A tyrosine on a helix, neighbored by a leucine, a lysine and a proline-bearing loop, marked the site on the target, a CheY chemotaxis protein or CheY-like receiver domain from Cyclobacteriaceae.

Target sequence: MKQKLETIIVDDDILTLHYIKKIVKTSPLGGPIHTSENGKLAFQILEDRKDDFDTILVFLDINMPVMDGWSFLELLQEKAYKNKIQVVMVTSSTDPADKAKSNKYPQVIGYLEKPVYPQVFTEIYNLFDKNIVITKNKNAIN

Starting minibinder, 79 residues: MKRVYRFIDEMKPQIDTVHEDGYMTKEEKAANDKELAWIREQVAGDPGITMERITELASVLIDMILKAWQTQLAKKLAQ

A model of the two together, with the target as the first chain:
Amino acid sequence: MKQKLETIIVDDDILTLHYIKKIVKTSPLGGPIHTSENGKLAFQILEDRKDDFDTILVFLDINMPVMDGWSFLELLQEKAYKNKIQVVMVTSSTDPADKAKSNKYPQVIGYLEKPVYPQVFTEIYNLFDKNIVITKNKNAIN
Amino acid sequence: MKRVYRFIDEMKPQIDTVHEDGYMTKEEKAANDKELAWIREQVAGDPGITMERITELASVLIDMILKAWQTQLAKKLAQ
Repeated sequence: MKQKLETIIVDDDILTLHYIKKIVKTSPLGGPIHTSENGKLAFQILEDRKDDFDTILVFLDINMPVMDGWSFLELLQEKAYKNKIQVVMVTSSTDPADKAKSNKYPQVIGYLEKPVYPQVFTEIYNLFDKNIVITKNKNAIN
Repeated sequence: MKRVYRFIDEMKPQIDTVHEDGYMTKEEKAANDKELAWIREQVAGDPGITMERITELASVLIDMILKAWQTQLAKKLAQ
């Protein structure tokens, strides 16, 4: 029994959004793909979709205007649907404290430093394709 | 515009890593390297270049990289 995976890509760099969207589109698990330039717009998508999805995978940048990745994660903890959301950080940050900080959020299942490569996204989607139960405390390390 | 230059500069490591990881042939890498160099020349040579034009140019290179990756991924999965 395969689940459709709804995806939101959140990054203020429009070329990065375009690149990651094209990678995700090649996934055999294809579901709706949304792009957002900041955390505030990402929440508008989540609020619109909250009753229509079982799981949303969010690719989340840290450094964005309007609402950064940390503010997104903090606000997410207040949402009734937070347990439907799985987050992979995708960021230019090289600060090890940022990786450690991301691990404090139960929804974060992975942390990718830019530049990202297509084969890394394949590994993430393979976990969902195999219908493997992903524990909320397990990190996808790439 | 500084963000676009940074993205373009980051495409070289992307090409190199996809090739080094076995997801791009030597011939495909050469084609991608040539396309990247050409894009850099178009951006540097046109102070009035629009974001829309830069996005069009970058999209061509992105499609070339992803086509190479997808082809090699299909071969690996068939094994």

Every structure and verdict on binding here was a prediction, untested by experiment.

The binder approached with its first and third helices. Helix 1 reached the target's Asp12, Leu15, Tyr19 and the stretch from Val116 to Gln119, while helix 3 ran along target Leu15, His18, Tyr19, Lys22 and Ile23 toward Pro118. Each step was made on, and compared with, the working design, meaning the best variant up to that point.

## Step 1: Pro13 and Gln70

Binder Pro13 to Gln and Gln70 to His replaced residues that only grazed target Tyr117 and Thr26, respectively. By the model, the variant was more likely to bind, and it became the working design. Gln13 rested on target Pro115, as binder Glu10 now did, and His70 settled against Thr26. Removing a proline may have steadied helix 1, but neither replacement was tested alone.

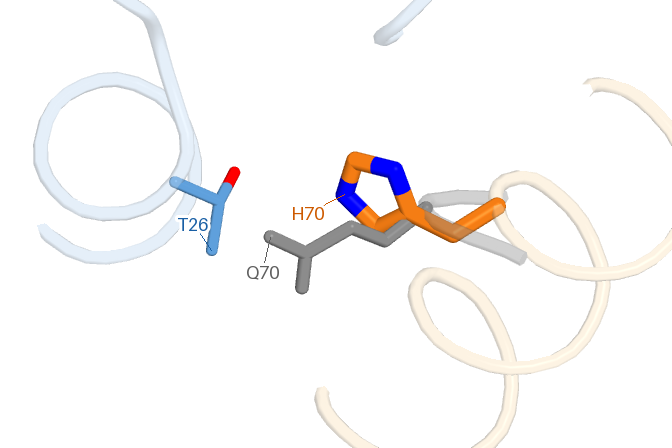
Gln70 to His beside target Thr26, with the old side chain gray, the new one orange and the target blue. Only one of the repeated predictions is pictured each time, with dashes for its possible hydrogen bonds; only those that persist from model to model count as bonds in the text.

## Step 2: Ala58 and Trp69

In helix 3, Ala58 to Val accompanied Trp69 to Phe. The alanine had brushed target Leu15, and the tryptophan had covered Pro118 and Gln119. The model judged binding more likely, and both replacements were carried forward. Val58 made no lasting contact, Phe69 kept the tryptophan's partners, and binder Val18 reached Pro118. The smaller ring may have fitted better, though the valine could have contributed indirectly.

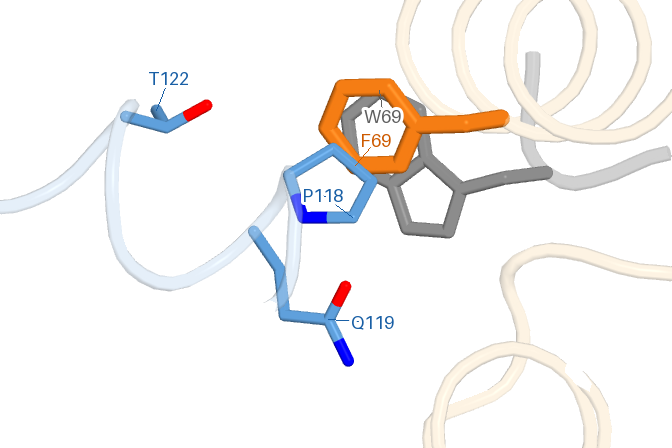
Trp69 to Phe near target Pro118, Gln119 and Thr122.

## Step 3: Asp21 and Leu66

Asp21 to Leu replaced a hydrogen-bonding partner of target Gln119, and Leu66 to Tyr a side chain seated among target Lys22, Ile23 and Pro118. Predicted to be less likely to bind, the variant was set aside. Leu21 scarcely reached Gln119. Tyr66 hydrogen-bonded to target Tyr19, but binder His70 lost its hydrogen bonds to Thr26, suggesting that the larger ring displaced helix 3.

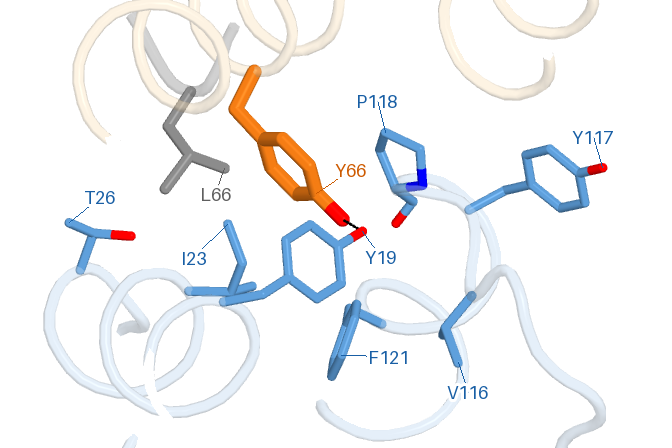
Leu66 to Tyr amid target residues including Tyr19, Ile23, Thr26 and Pro118.

## Step 4: Gln13 and Met51

Gln13 to Phe and Met51 to Glu altered the binder's contacts with target Pro115 and Leu15, respectively. Binding became less likely in the model, and neither was kept. Phe13 only skimmed Pro115 and Tyr117, while Glu51 had no steady partner. A carboxylate would be a poor companion for leucine, although either lost contact might have accounted for the decline.

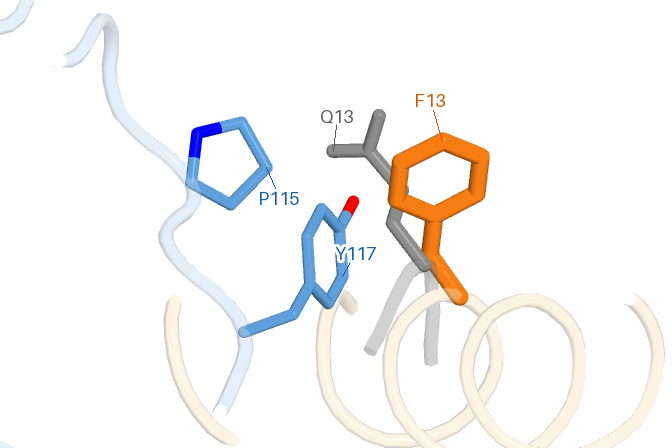
Gln13 to Phe beside target Pro115 and Tyr117.

## Step 5: Thr55 and His70

Thr55 to Asn was paired with His70 to Tyr. The threonine had leaned on target His18, and the histidine had hydrogen-bonded to the backbone and side chain of target Thr26. The model rated this pair less likely to bind, so it was dropped. Asn55 touched both Leu15 and His18, while Tyr70 lost the bond to the Thr26 side chain. That loss, or a polar amide against leucine, may have been responsible.

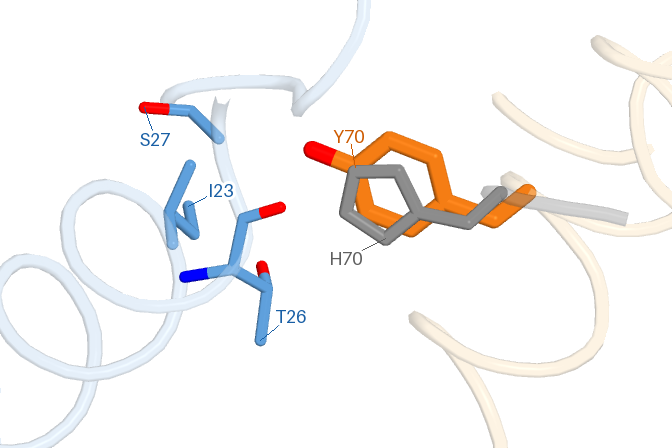
His70 to Tyr near target Ile23, Thr26 and Ser27.

## Step 6: Glu10

Glu10 to Asp shortened a helix 1 side chain lying against target Pro115. The predicted likelihood of binding hardly moved, and the glutamate stayed. Asp10 nearly lost touch with the proline, while binder Gln13 gained a hydrogen bond to target Tyr117. Either the changes offset each other or the original contact mattered little.

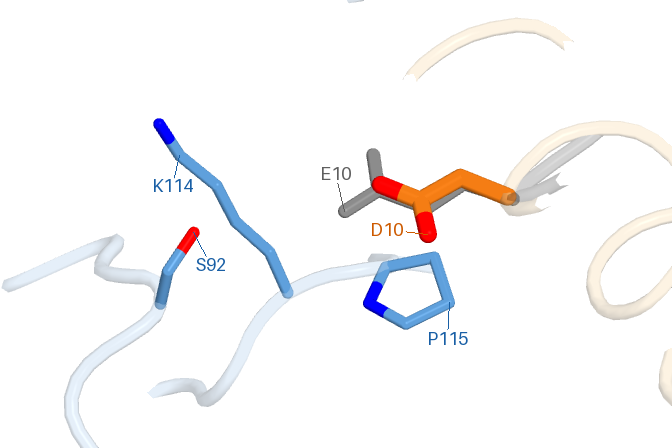
Glu10 to Asp near target Ser92, Lys114 and Pro115.

## Step 7: Tyr23 and Ile54

Tyr23 to Ile changed a binder loop residue resting on target Gln119, and Ile54 to Met a helix 3 residue against target Leu15. The result was far less likely to bind, by the model, and was discarded. Met54 still met Leu15, but the new isoleucine hardly reached Gln119, and binder Val4 and Val18 lost their contacts. Such scattered losses suggested a shift of the whole binder, attributable to either replacement.

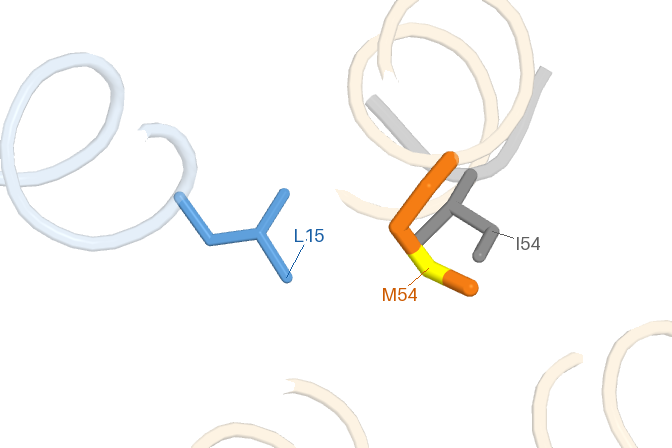
Ile54 to Met beside target Leu15.

## Step 8: Glu10 and Leu66

Glu10 to Asp, at the contact with target Pro115, returned alongside Leu66 to Phe, at the patch formed by target Lys22, Ile23 and Pro118. The model found the variant less likely to bind, and the working design stood. Asp10 retained Pro115 and Phe66 added target Tyr19, but binder His70 left Thr26 entirely. Since the aspartate alone had been neutral, ring bulk at position 66 was the likelier cause.

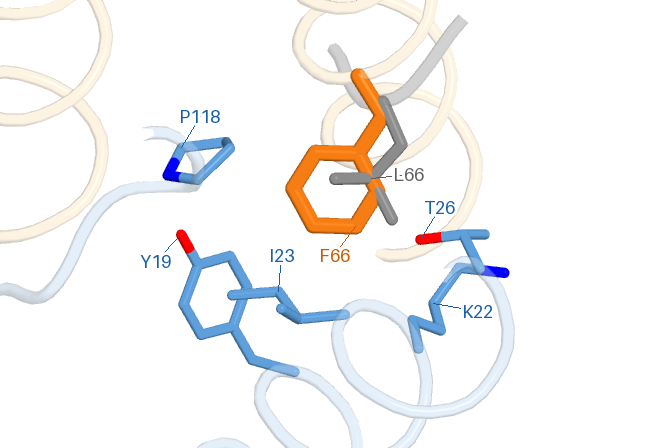
Leu66 to Phe among target Tyr19, Lys22, Ile23, Thr26 and Pro118.

## Step 9: Asp21

Asp21 to Gln removed the charge from the helix 1 residue that hydrogen-bonded to target Gln119. Binding was about as likely as before in the model, and the replacement was not adopted. Gln21 made only glancing contact with Gln119, so the hydrogen bond appeared dispensable.

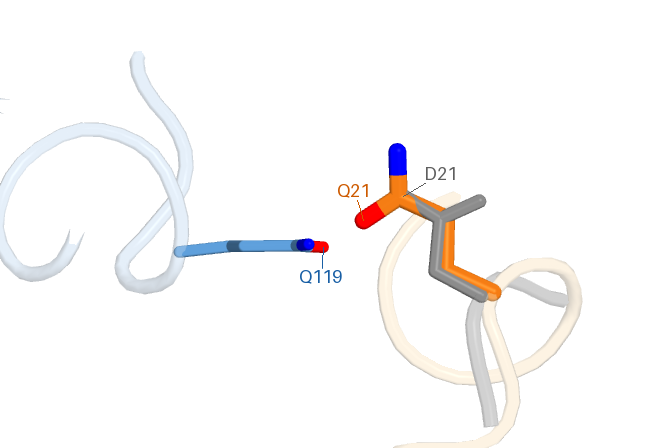
Asp21 to Gln beside target Gln119.

## Step 10: Glu41

Glu41 to Ser fell in the binder's helix 2, where the glutamate had no steady contact with the target. The prediction was essentially unchanged, and Glu41 remained. Serine found no partner either, as expected of a position away from the interface.

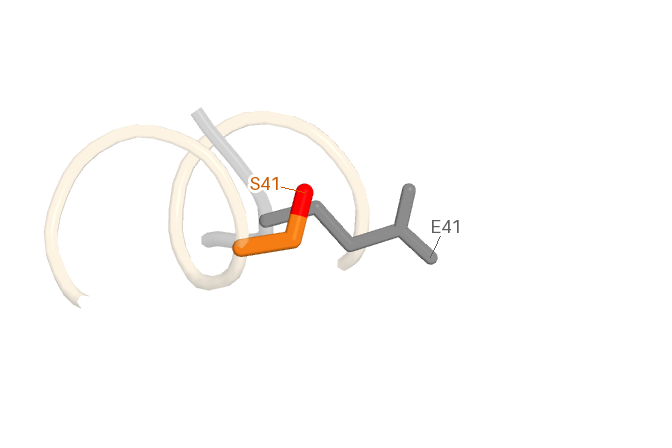
Glu41 to Ser, with no target residue near enough to draw.

## Step 11: Phe69

Phe69 to Met exchanged the ring over target Pro118 and Gln119 for a flexible chain. This alone made the binder far less likely to bind, by the model, so phenylalanine was retained. Met69 touched the same residues, though binder His70 lost its bond to the Thr26 backbone. Aromatic faces stack well on proline, and hydrophobicity without that shape was apparently insufficient.

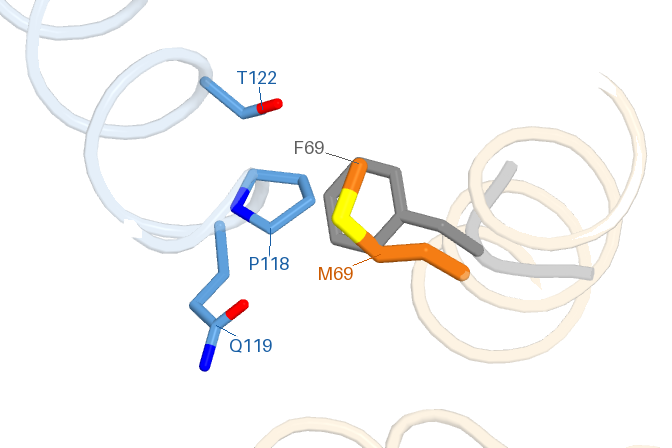
Phe69 to Met near target Pro118, Gln119 and Thr122.

## Step 12: Arg3 and Thr17

Helix 1 received Arg3 to Lys and Thr17 to Val. The arginine had held target Asp12 through a salt bridge and a backbone hydrogen bond, and the threonine had lain against target Tyr117. The model saw little difference, and neither was carried forward. Lys3 kept only the salt bridge, and Val17 still met Tyr117. Preserving charge at one position and shape at the other seemed enough.

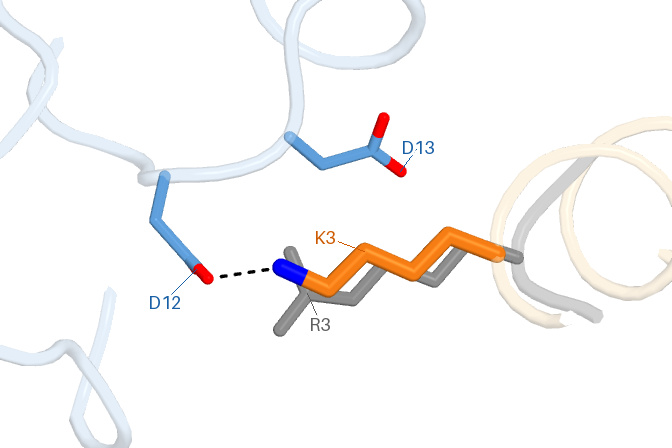
Arg3 to Lys beside target Asp12 and Asp13.

## Step 13: Met51 and Leu66

Met51 to Arg and Leu66 to Ala replaced hydrophobic side chains of helix 3, the first against target Leu15 and the second against Lys22, Ile23 and Pro118. Binding was predicted to be much less likely, and the pair was rejected. Arg51 made no stable contact, and Ala66 only brushed Lys22 and Ile23. Lost nonpolar packing probably explained the drop, in unknown shares.

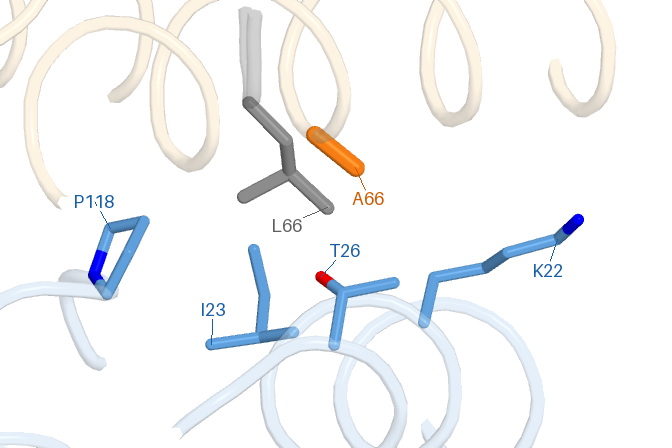
Leu66 to Ala among target Lys22, Ile23, Thr26 and Pro118.

## Step 14: Asp21

Asp21 to Ile put a branched hydrocarbon in place of the hydrogen-bonding partner of target Gln119. By the model, the variant was about equally likely to bind, and aspartate stayed. Ile21 lay against Gln119, while binder Val18 and Tyr23 lost their contacts. This tolerance pointed to Tyr66 as the likelier liability in step 3.

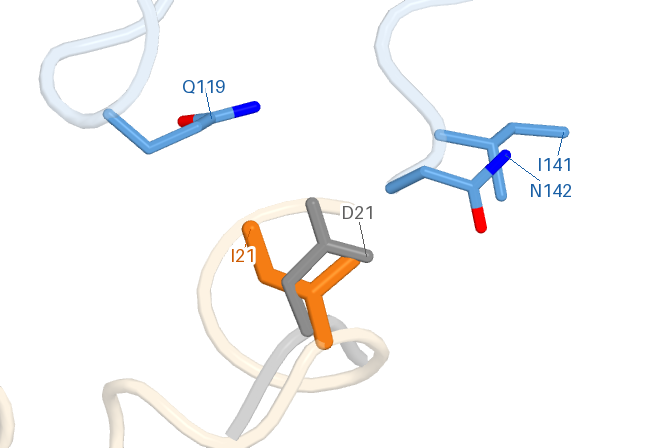
Asp21 to Ile near target Gln119, Ile141 and Asn142.

## Step 15: Phe7 and Ile62

Phe7 to Tyr and Ile62 to Leu both changed partners of target Tyr19; the phenylalanine had also touched Leu15, and the isoleucine Lys22. The model ranked the variant far less likely to bind, and it was abandoned. Leu62 kept its partners, but Tyr7 lost Tyr19, and the binder's Arg3 and Val4 also gave up contacts. The added hydroxyl may have unsettled helix 1, although altered branching at position 62 could not be excluded.

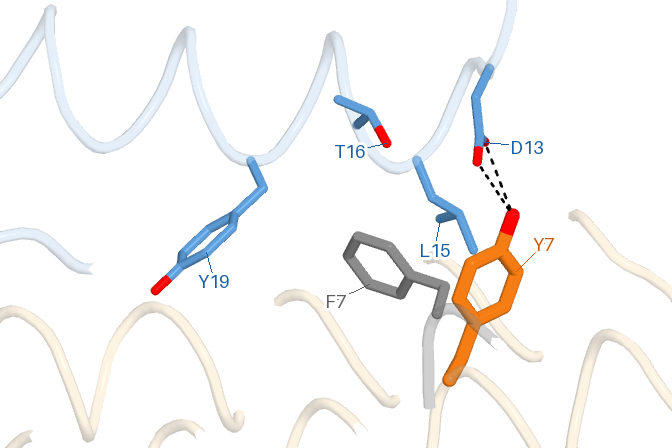
Phe7 to Tyr near target Asp13, Leu15, Thr16 and Tyr19.

## Step 16: Gln14

Gln14 to Val replaced a helix 1 residue that touched target Tyr19 and Tyr117 and hydrogen-bonded to Tyr19 and the Val116 backbone. The variant was more likely to bind, by the model, and became the working design. Val14 gave up those hydrogen bonds and nestled among Tyr19, Pro115 and Tyr117. These rings plausibly suited a compact nonpolar group better than an amide that had to shed water.

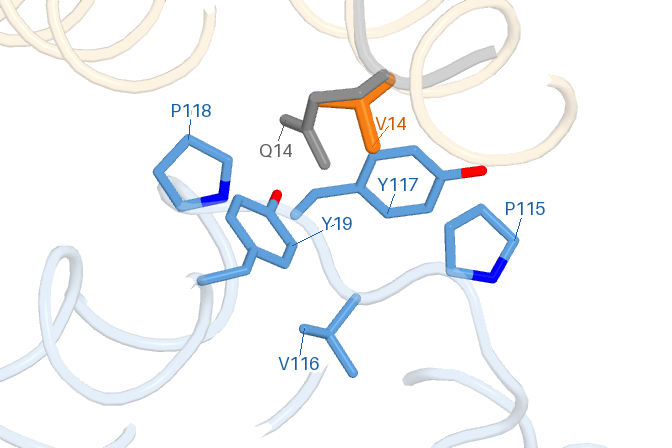
Gln14 to Val among target Tyr19, Pro115, Val116, Tyr117 and Pro118.

## Step 17: Met11 and Phe69

Met11 to Lys and Phe69 to Glu introduced charges where the methionine had touched target Tyr19 and the phenylalanine had covered Pro118 and Gln119. Modelled binding became far less likely, and both were declined. The binder could not be placed reliably, leaving its new contacts unknown. The cost of burying charge against nonpolar surfaces was a plausible cause.

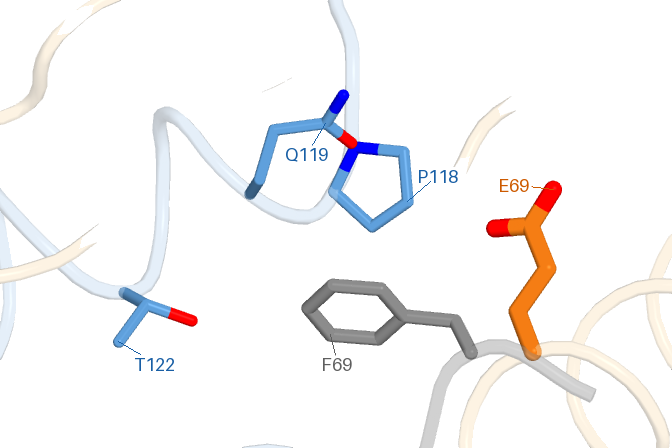
Phe69 to Glu, overlaid on the working design's pose, near target Pro118, Gln119 and Thr122.

## Step 18: Leu66

Leu66 to Met offered an unbranched chain of similar size to the leucine's partners, target Lys22, Ile23 and Pro118. The model's assessment stayed level, and leucine was kept. Met66 lost Lys22 but retained Ile23 and Pro118, apparently filling the space adequately.

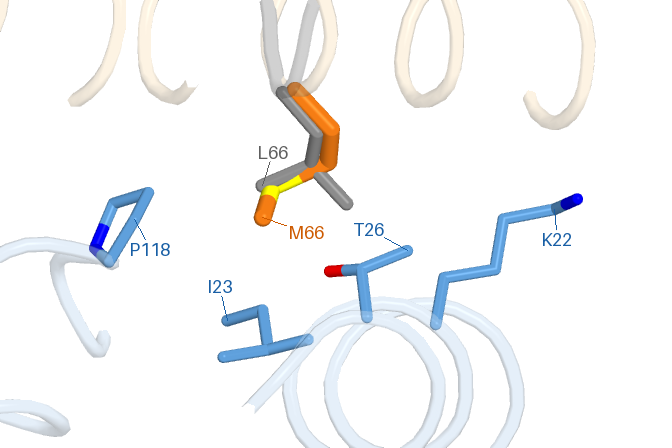
Leu66 to Met among target Lys22, Ile23, Thr26 and Pro118.

## The resulting design

The best variant was that of step 16, carrying Pro13 to Gln, Gln14 to Val, Ala58 to Val, Trp69 to Phe and Gln70 to His. By the model, it was far more likely to bind than the start, and its interface was confidently predicted.

Final sequence: MKRVYRFIDEMKQVIDTVHEDGYMTKEEKAANDKELAWIREQVAGDPGITMERITELVSVLIDMILKAFHTQLAKKLAQ

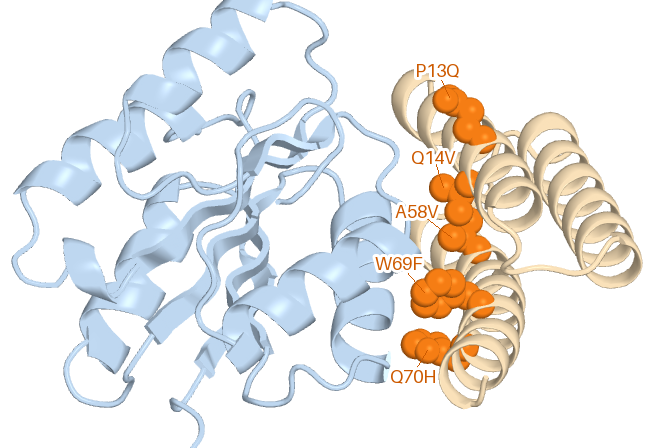
The final complex, with the target pale blue, the binder pale orange and side chains differing from the start as orange spheres.

## What the target asked of a binder

The predictions favored a closely fitted nonpolar face over target Leu15, Tyr19, Ile23 and Pro118. The clearest preferences were for a compact hydrophobe at binder position 14 and an aromatic ring, phenylalanine in the best design, at 69. Position 66 suited leucine or methionine, whereas variants with a ring or alanine there fared worse. Paired replacements supported, less directly, keeping Phe7, Met11 and Ile62 around target Tyr19, Met51 and Ile54 at target Leu15, Gln13 at target Pro115, Tyr23 at target Gln119, and a hydrogen-bonding His70 at target Thr26.

The margins were more permissive. Either arginine or lysine served opposite target Asp12, and binder positions 10, 17, 21 and 41 tolerated change. The predictions argued against putting charges in place of nonpolar contacts, and against assuming that a similar side chain would fit the core equally well.